# Study Questions: Designing a Minibinder Against a SnoaL-like Domain-Containing Protein

The target is a SnoaL-like domain-containing protein, and the binder is a 90-residue minibinder. Every structure here is a model, and every effect on binding is a prediction computed from such models, not a measurement.

Target sequence: MKRQKQLNGSAAEVESAFYDALNRADLDALMALWADDEEIVCIHPGGARLIGHAAIRASWADLFERGGGGLHVRPSQLHETHNLMSSVHTVIEGVSASEGAPAHLLATNVYIKTPRGWRIVLHHVSIAQGGVPLDPGAQILH

Starting design: NREQRRLARIIKKIKRTLRRLIYEHKAAGGSKEDSFYQMLLRHLAAAEELERMLQRLIEEGADLSEVARYIDQEDAQVRAMAFWFDFNQR

Backbone model:
Amino acid sequence: MKRQKQLNGSAAEVESAFYDALNRADLDALMALWADDEEIVCIHPGGARLIGHAAIRASWADLFERGGGGLHVRPSQLHETHNLMSSVHTVIEGVSASEGAPAHLLATNVYIKTPRGWRIVLHHVSIAQGGVPLDPGAQILH
Amino acid sequence: NREQRRLARIIKKIKRTLRRLIYEHKAAGGSKEDSFYQMLLRHLAAAEELERMLQRLIEEGADLSEVARYIDQEDAQVRAMAFWFDFNQR
Repeated sequence: MKRQKQLNGSAAEVESAFYDALNRADLDALMALWADDEEIVCIHPGGARLIGHAAIRASWADLFERGGGGLHVRPSQLHETHNLMSSVHTVIEGVSASEGAPAHLLATNVYIKTPRGWRIVLHHVSIAQGGVPLDPGAQILH
Repeated sequence: NREQRRLARIIKKIKRTLRRLIYEHKAAGGSKEDSFYQMLLRHLAAAEELERMLQRLIEEGADLSEVARYIDQEDAQVRAMAFWFDFNQR
């Protein structure tokens, strides 16, 4: 039997693996990135707070079954704050189902260092607030 | 012309979708004071503003490329909102 994949690198490596697993609709790989802690949290855009492995896994399974596995998410514009044992990332998620303009969502991902490597403890995604400039060429609306 | 009709059609779709989400959010017991409801109102206002901007540019015979980009971006955002709203209703 192959050993369970062990993620000992960095929060950035876990984040890359997270979005890679998400884009492959690989539920087992996705769930393996979460900390072994029942206080883990996932909040989908506009959704309720999902707490614990069972709730989070069920929600991602449902998403992948409903064709969400056809979505492609590209993280960008990483902003991070960290110490030796924890890291908070905010990223822009560019989300597309096909060619065309991507939707942009805001994600907060929180990681902790565990004895088995870095793991996710929170994934919270929100939808942009809205608002488009009154004049496409203007930077300030008056 | 063909681009003018495409953009107008997209704006109508955006507004129809947002109005559906507003209606269904309230029907599901959602509060008018919550942040999601307020976000829907901001997006509806943005769509109405894009509509006015498009109409002005058409009347002026102006280039539509930048407003088209904004309309396509808003369409993508609203489609994402609708997808996640529908997902969360289970």

## L50->Y

Q: L50 sits on the binder's helix 2 and has no steady contact with the target. What happens when tyrosine replaces it in the starting design?

A: Almost nothing: computed binding stays level, and the starting design remains the best design so far. Y50 only grazes target residues V132 and L134. The larger aromatic ring probably reaches the target without settling against it.

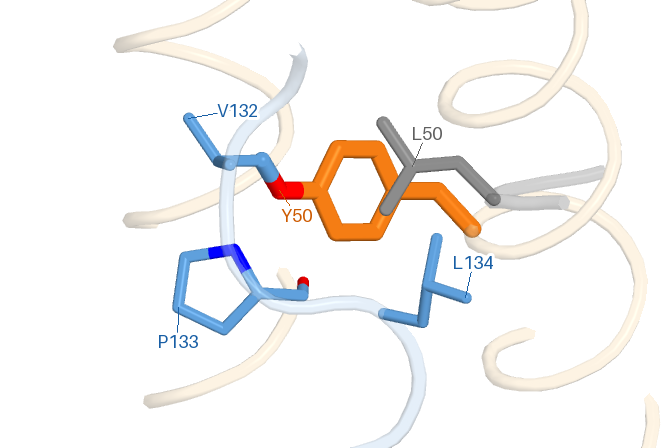
Close-up of L50->Y, with the old side chain in gray, the new one in orange and target residues V132, P133 and L134 in blue. Here and below, any dashes link polar atoms that lie close in one sampled model; the discussion ignores those that don't recur across predictions.

## W84->F + F87->W

Q: Both residues lie on the binder's helix 3. W84 packs against target residues H44, P45 and L63. F87 packs against the target's D62, L63 and R66, and its backbone hydrogen-bonds to R66. What does this pair of replacements do?

A: The modelled interface improves, and the variant becomes the best design so far. F84 keeps only P45, while W87 packs against H44, S59, L63 and R66 and hydrogen-bonds to D62. The binder also shifts its pose, and its Q77 gains a hydrogen bond to the backbone of the target's A128. Tryptophan's size and polar ring nitrogen plausibly suit position 87, but the two replacements are not separated here.

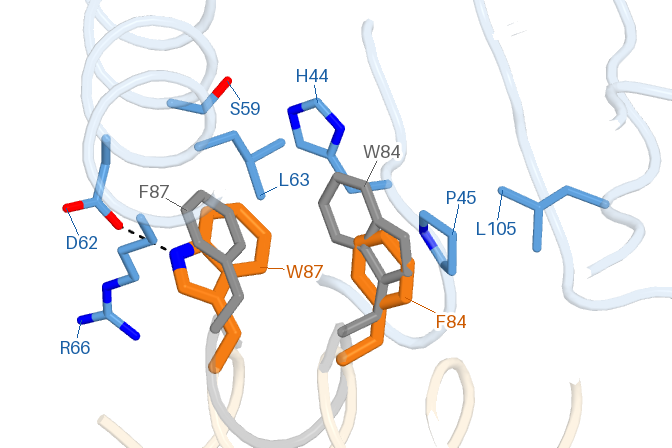
Close-up of W84->F and F87->W, with target residues H44, P45, S59, D62, L63, R66 and L105.

## N88->Y

Q: N88, near the end of the binder's helix 3, hydrogen-bonds through its side chain to the backbone of the target's P45 and G46. Can tyrosine take its place?

A: This replacement is expected to hurt badly, so N88 stays. Y88 still hydrogen-bonds to the target's backbone, at P45 and G47, and packs against P45, G46 and G47. The pose shifts, however, and Q77 loses its bond to A128. The local contacts alone don't explain so large a loss; tyrosine's extra bulk may be what disturbs the fit.

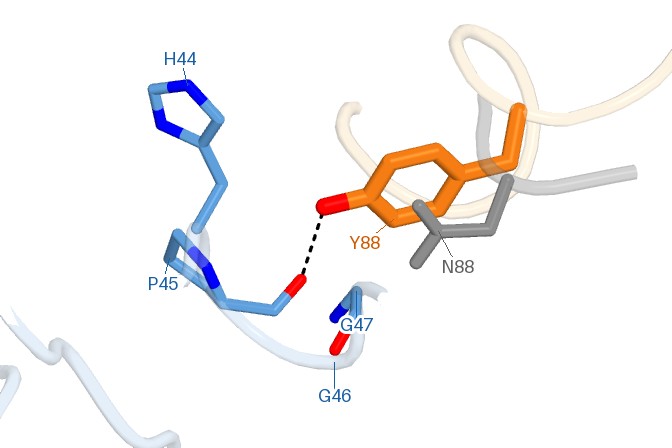
Close-up of N88->Y, with target residues H44, P45, G46 and G47.

## W87->M

Q: W87 on the binder's helix 3 packs against the target's H44, S59, L63 and R66 and hydrogen-bonds to D62. Is methionine, also large and greasy, a fair substitute?

A: Computed binding goes down sharply, and W87 is kept. M87 still packs against H44, L63 and R66, but the contact with S59 and the hydrogen bond to D62 are gone. The pose moves too, and Q77 again loses A128. Methionine likely falls short because it lacks both the broad aromatic surface and the polar group of tryptophan.

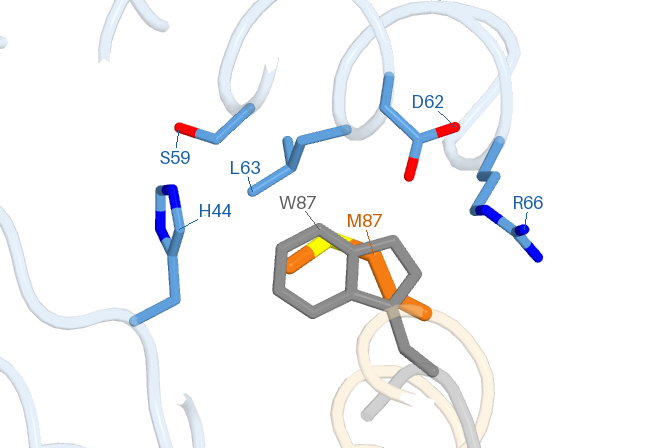
Close-up of W87->M, with target residues H44, S59, D62, L63 and R66.

## M81->G

Q: M81 on the binder's helix 3 packs against the target's I127. What follows if glycine removes the side chain?

A: A large predicted loss follows, and M81 remains in the best design so far. G81 has no steady contact with the target, the pose shifts, and Q77 loses its bond to A128. The likely reason is simple: glycine has no side chain with which to cover a greasy isoleucine.

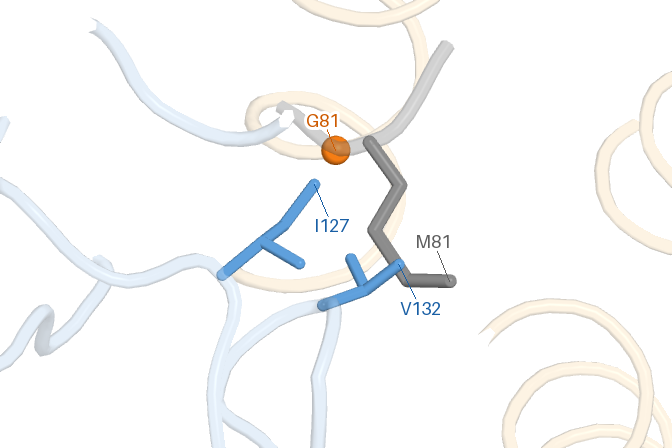
Close-up of M81->G, with target residues I127 and V132.

## A76->M

Q: A76 on the binder's helix 3 packs its small side chain against the target's A101 and A103. Does a longer, greasier residue do better here?

A: The modelled interface deteriorates severely, and A76 is retained. The model does not settle on a trustworthy placement for this variant, so no new contacts can be read from it. Methionine may simply be too bulky for a place that alanine fills, though that remains a guess.

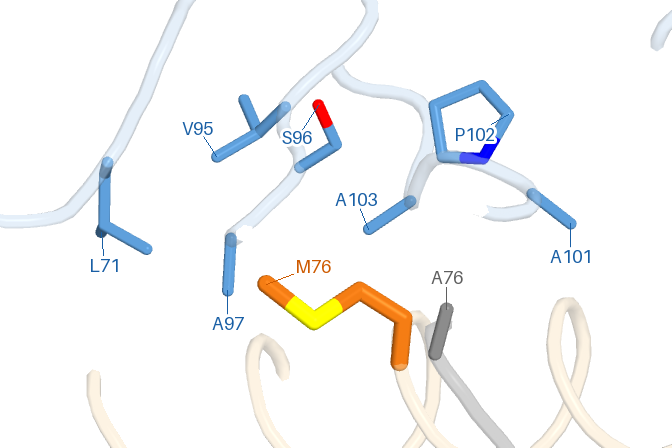
Close-up of A76->M, with target residues L71, V95, S96, A97, A101, P102 and A103.

## A80->I

Q: A80, one helical turn beyond A76 on the binder's helix 3, makes only slight contact with the target's A103 and I127. How does isoleucine fare in its place?

A: This replacement is expected to help, and the variant is the new best design so far. I80 packs against A103. The pose shifts as well, bringing the binder's M39 against the target's I127 and its F84 against L63. Isoleucine probably gains by offering more greasy surface to a greasy part of the target.

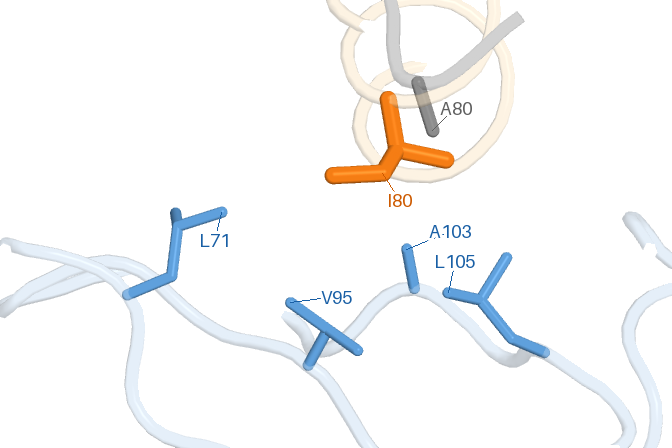
Close-up of A80->I, with target residues L71, V95, A103 and L105.

## H43->N + L50->Y

Q: Both residues are on the binder's helix 2. H43 packs against the target's G130 and hydrogen-bonds to its backbone; L50 has no steady contact. What does the pair do in the current design?

A: Computed binding goes up, and both replacements are carried forward. N43 still packs against G130 and now hydrogen-bonds to the backbone of Q129 and G131. Y50 hydrogen-bonds to the backbone of V132 and packs against L134. Small, polar asparagine seems suited to this exposed backbone. The credit can't be divided, although L50->Y alone made no difference in the starting design.

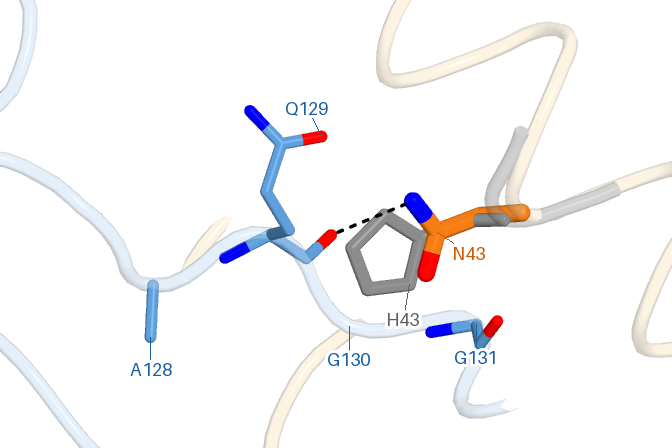
Close-up of H43->N, with target residues A128, Q129, G130 and G131.

## F36->T + E74->R

Q: F36 on the binder's helix 2 barely reaches the target's I127, while E74 on helix 3 hydrogen-bonds to the backbone of G131. What if they become threonine and arginine?

A: The result is a predicted loss, so neither replacement is kept. T36 has no steady contact, and R74 only brushes the target's P133. Binder residues N43 and A46 also lose their contacts with the glycine loop, at G130 and G131. Losing E74's hydrogen bond may contribute, but the two replacements can't be told apart.

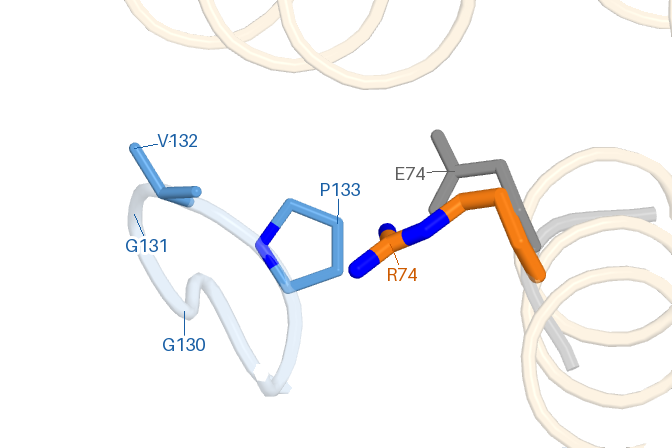
Close-up of E74->R, with target residues G130, G131, V132 and P133.

## W87->M, in the current design

Q: The best design so far now also carries N43, Y50 and I80. W87 still packs against the target's H44, S59, L63 and R66 and hydrogen-bonds to D62. Does methionine fit any better against this background?

A: It is still expected to hurt, though less severely than before, and W87 stays. M87 packs against H44, L63 and R66, again without S59 or the hydrogen bond to D62. The same inference holds: methionine can replace part of tryptophan's packing, but not its aromatic breadth or its polar contact.

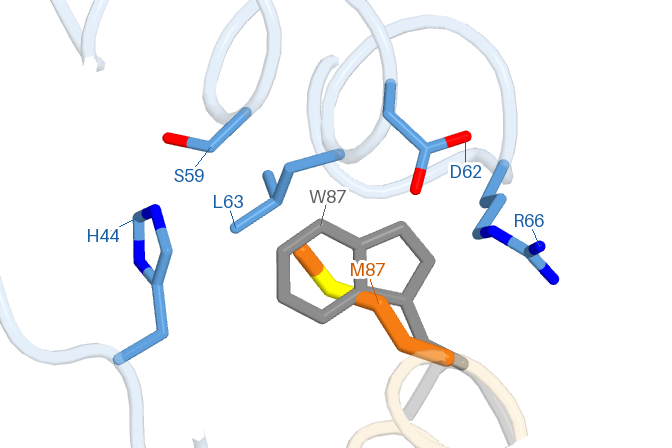
Close-up of W87->M in the later design, with target residues H44, S59, D62, L63 and R66.

## I80->T

Q: I80 on the binder's helix 3 packs against the target's A103 and L105. Threonine has a similar branched shape but carries a hydroxyl. Is it tolerated?

A: The modelled interface deteriorates, and I80 is retained. T80 keeps A103 but loses L105. Threonine is smaller and more polar than isoleucine, which probably makes it a poorer partner for these greasy target residues.

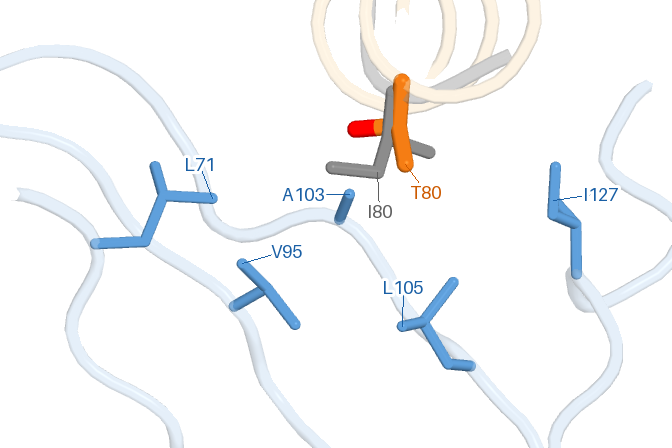
Close-up of I80->T, with target residues L71, V95, A103, L105 and I127.

## Y50->R + F84->H

Q: Y50 on the binder's helix 2 packs against the target's L134 and hydrogen-bonds to the backbone of V132. F84 on helix 3 packs against P45. What happens when both aromatic residues give way to more polar ones?

A: Computed binding drops steeply, and the best design so far is unchanged. The model gives no dependable placement for this variant, so its contacts can't be interpreted. Losing greasy aromatic surface is a plausible cause, but nothing shows which replacement does the harm.

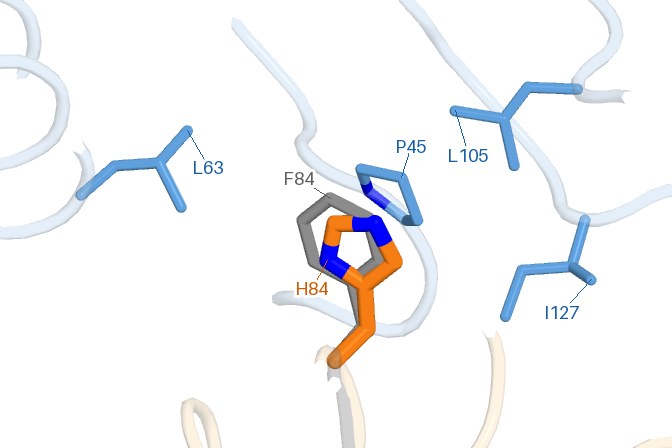
Close-up of F84->H, with the variant laid onto the earlier design's pose and target residues P45, L63, L105 and I127.

## Q73->E

Q: Q73 on the binder's helix 3 hydrogen-bonds to the backbone of the target's P102 and to H104. Glutamate is almost the same shape but negatively charged. Can it stand in?

A: A predicted loss says no, and Q73 stays. E73 merely grazes A101, and both hydrogen bonds disappear. Elsewhere, the binder's Y70 loses its bond to the backbone of D135. With size nearly constant, the swap of a neutral amide for a negative charge is the likeliest cause.

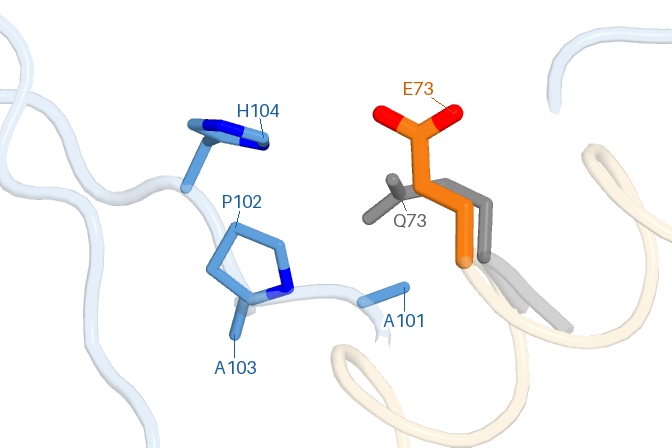
Close-up of Q73->E, with target residues A101, P102, A103 and H104.

## D72->I + Q73->F

Q: D72 on the binder's helix 3 lightly touches the target's A101; its neighbor Q73 hydrogen-bonds to the backbone of P102 and to H104. What do two greasy replacements do?

A: They are expected to hurt, and neither is adopted. I72 touches A101 no more firmly than before. F73 packs against H104 and V132 but makes neither of Q73's hydrogen bonds. Phenylalanine's packing may not repay that loss, though I72 could also play a part.

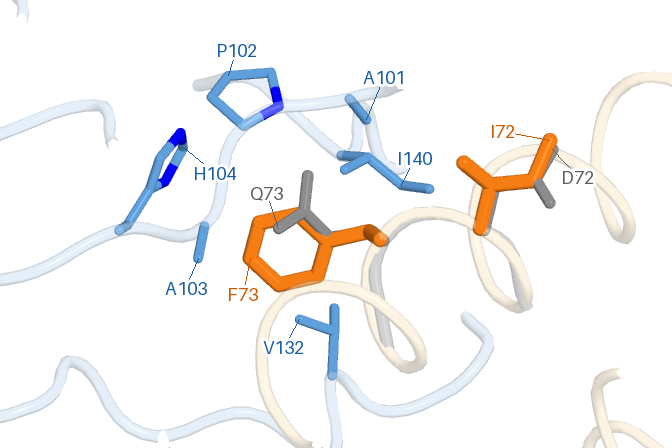
Close-up of D72->I and Q73->F, with target residues A101, P102, A103, H104, V132 and I140.

## W87->N

Q: W87 packs against the target's H44, S59, L63 and R66 and hydrogen-bonds to D62. Asparagine is polar but much smaller. Is polarity enough?

A: Apparently not: computed binding falls a long way, and W87 is kept. N87 packs only against L63 and R66, without the hydrogen bond to D62. Contacts from N43, A46 and E49 on the binder's helix 2 are lost as well. Asparagine is probably too small to cover this surface.

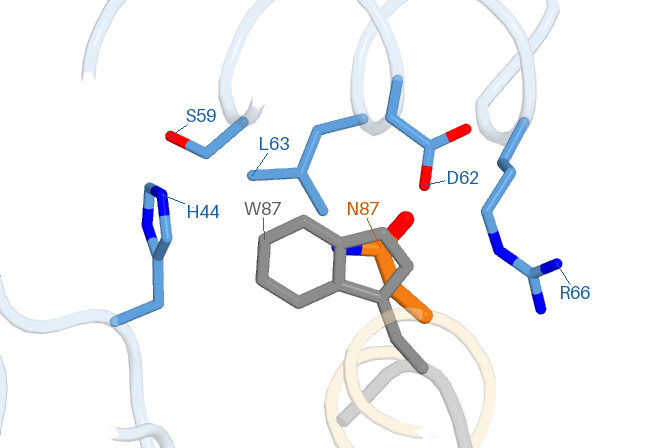
Close-up of W87->N, with target residues H44, S59, D62, L63 and R66.

## L57->Y + Y70->K

Q: L57, late in the binder's helix 2, has no steady contact with the target. Y70, early in helix 3, packs against V132 and L134 and hydrogen-bonds to the backbone of D135. How does this pair fare?

A: The modelled interface deteriorates, and both original residues remain. Y57 finds no steady contact, and K70 loses all of Y70's. N43 and A46 also let go of the target's glycines. The loss of Y70's aromatic packing is the natural suspect, but the pair leaves this unproven.

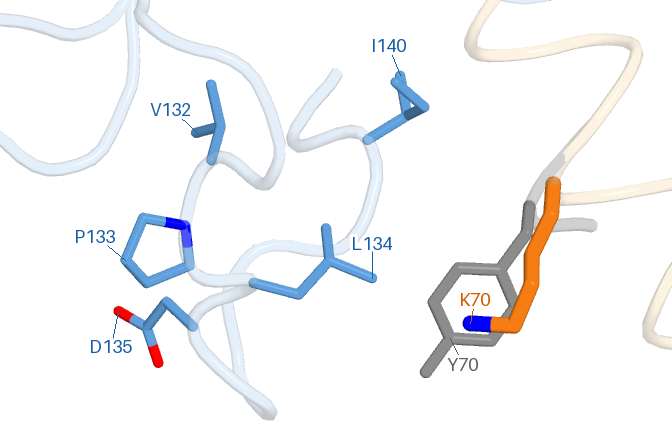
Close-up of Y70->K, with target residues V132, P133, L134, D135 and I140.

## M53->F + R90->K

Q: M53 on the binder's helix 2 packs against the target's L134. R90, in the loop at the chain's end, packs against R66 despite their like charges. Do phenylalanine and lysine change anything?

A: Computed binding barely moves, so the best design so far stands. F53 packs against L134 and A138, and K90 forms a salt bridge with D62 while staying near R66. The binder's E66 now lies close to the target's D135, which has the same charge; that may offset some of the gain.

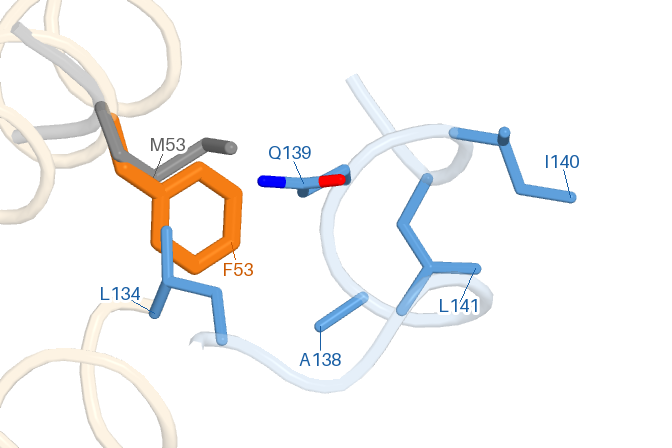
Close-up of M53->F, with target residues L134, A138, Q139, I140 and L141.

## N43->G + R90->W

Q: N43 on the binder's helix 2 packs against the target's G130 and hydrogen-bonds to the backbone of Q129 and G131. R90 packs against R66. What if they become glycine and tryptophan?

A: The outcome is a predicted loss, and neither replacement is kept. G43 has no steady contact, while W90 still packs against R66. The pose shifts, and A46, E49 and Y50 lose contacts too. Glycine has no side chain to replace asparagine's hydrogen bonds, a likely but not isolated cause.

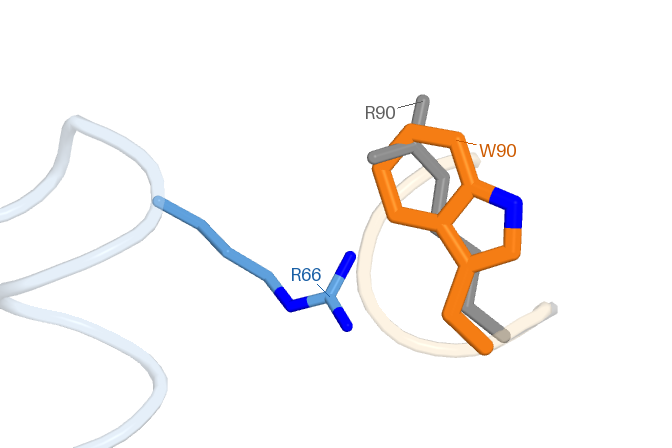
Close-up of R90->W, with target residue R66.

## F36->G + Q73->H

Q: F36 on the binder's helix 2 barely reaches the target's I127, and Q73 on helix 3 hydrogen-bonds to the backbone of P102 and to H104. Can glycine and histidine replace them?

A: This pair is expected to hurt badly, and it is not carried forward. G36 has no steady contact, and H73 only skims P102 and H104. Y50 also loses its contacts with V132 and L134. Histidine's different shape may cost the hydrogen bonds, but glycine's effect can't be separated.

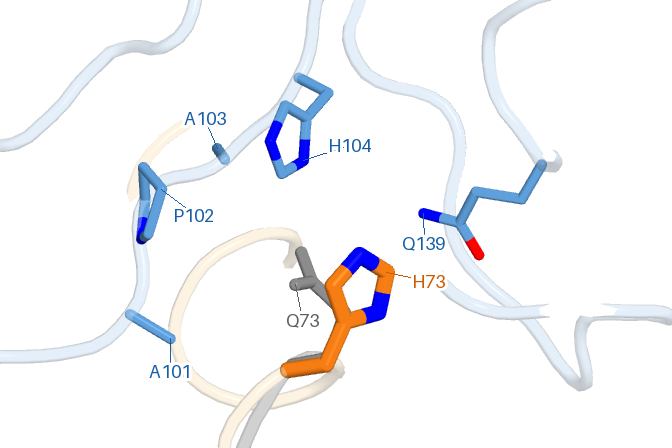
Close-up of Q73->H, with target residues A101, P102, A103, H104 and Q139.

## The best design overall

The best design is the one that combines H43->N, L50->Y, A80->I, W84->F and F87->W. Its computed binding is far better than that of the starting design.

Final design: NREQRRLARIIKKIKRTLRRLIYEHKAAGGSKEDSFYQMLLRNLAAAEEYERMLQRLIEEGADLSEVARYIDQEDAQVRIMAFFFDWNQR

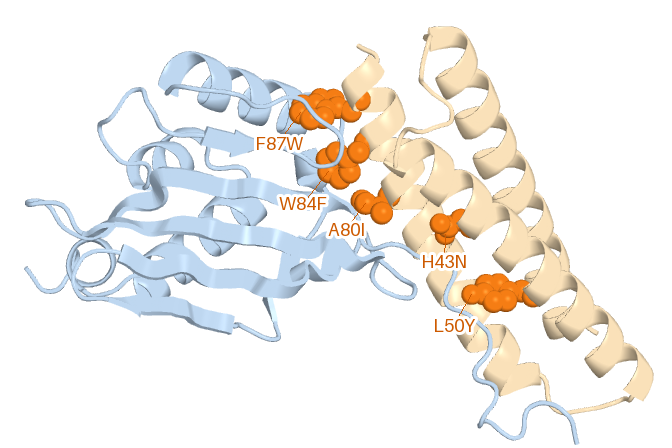
The whole final complex, with the target in pale blue, the binder in pale orange and the side chains that differ from the start as orange spheres.

## What this target wants from a binder

The predictions favor two helices that divide the work. On helix 3, position 87 is the clearest anchor: it wants tryptophan, large and aromatic with a polar group, beside the target's H44, S59, D62, L63 and R66. Methionine and asparagine both fall short there. Next to it, N88 suits the backbone at P45 and G46, and tyrosine does not.

The target's greasy patch around A103, L105 and I127 favors isoleucine at 80 over alanine or threonine, and methionine at 81 over glycine. Position 76 should stay small. At 73, glutamine's hydrogen bonds to P102 and H104 seem worth keeping: glutamate fails alone, while phenylalanine and histidine fail in company.

On helix 2, small polar N43 and aromatic Y50 suit the loop from Q129 to L134, but they succeed together, so their shares are unknown. Y70 and E74 probably support the same loop, though each was tested only alongside another replacement. Positions 53 and 90 look more forgiving, since phenylalanine and lysine together change little.

What the predictions advise against is bulk where the fit is close, lost greasy surface near A103 and I127, and replacements that give up hydrogen bonds to the target's loops.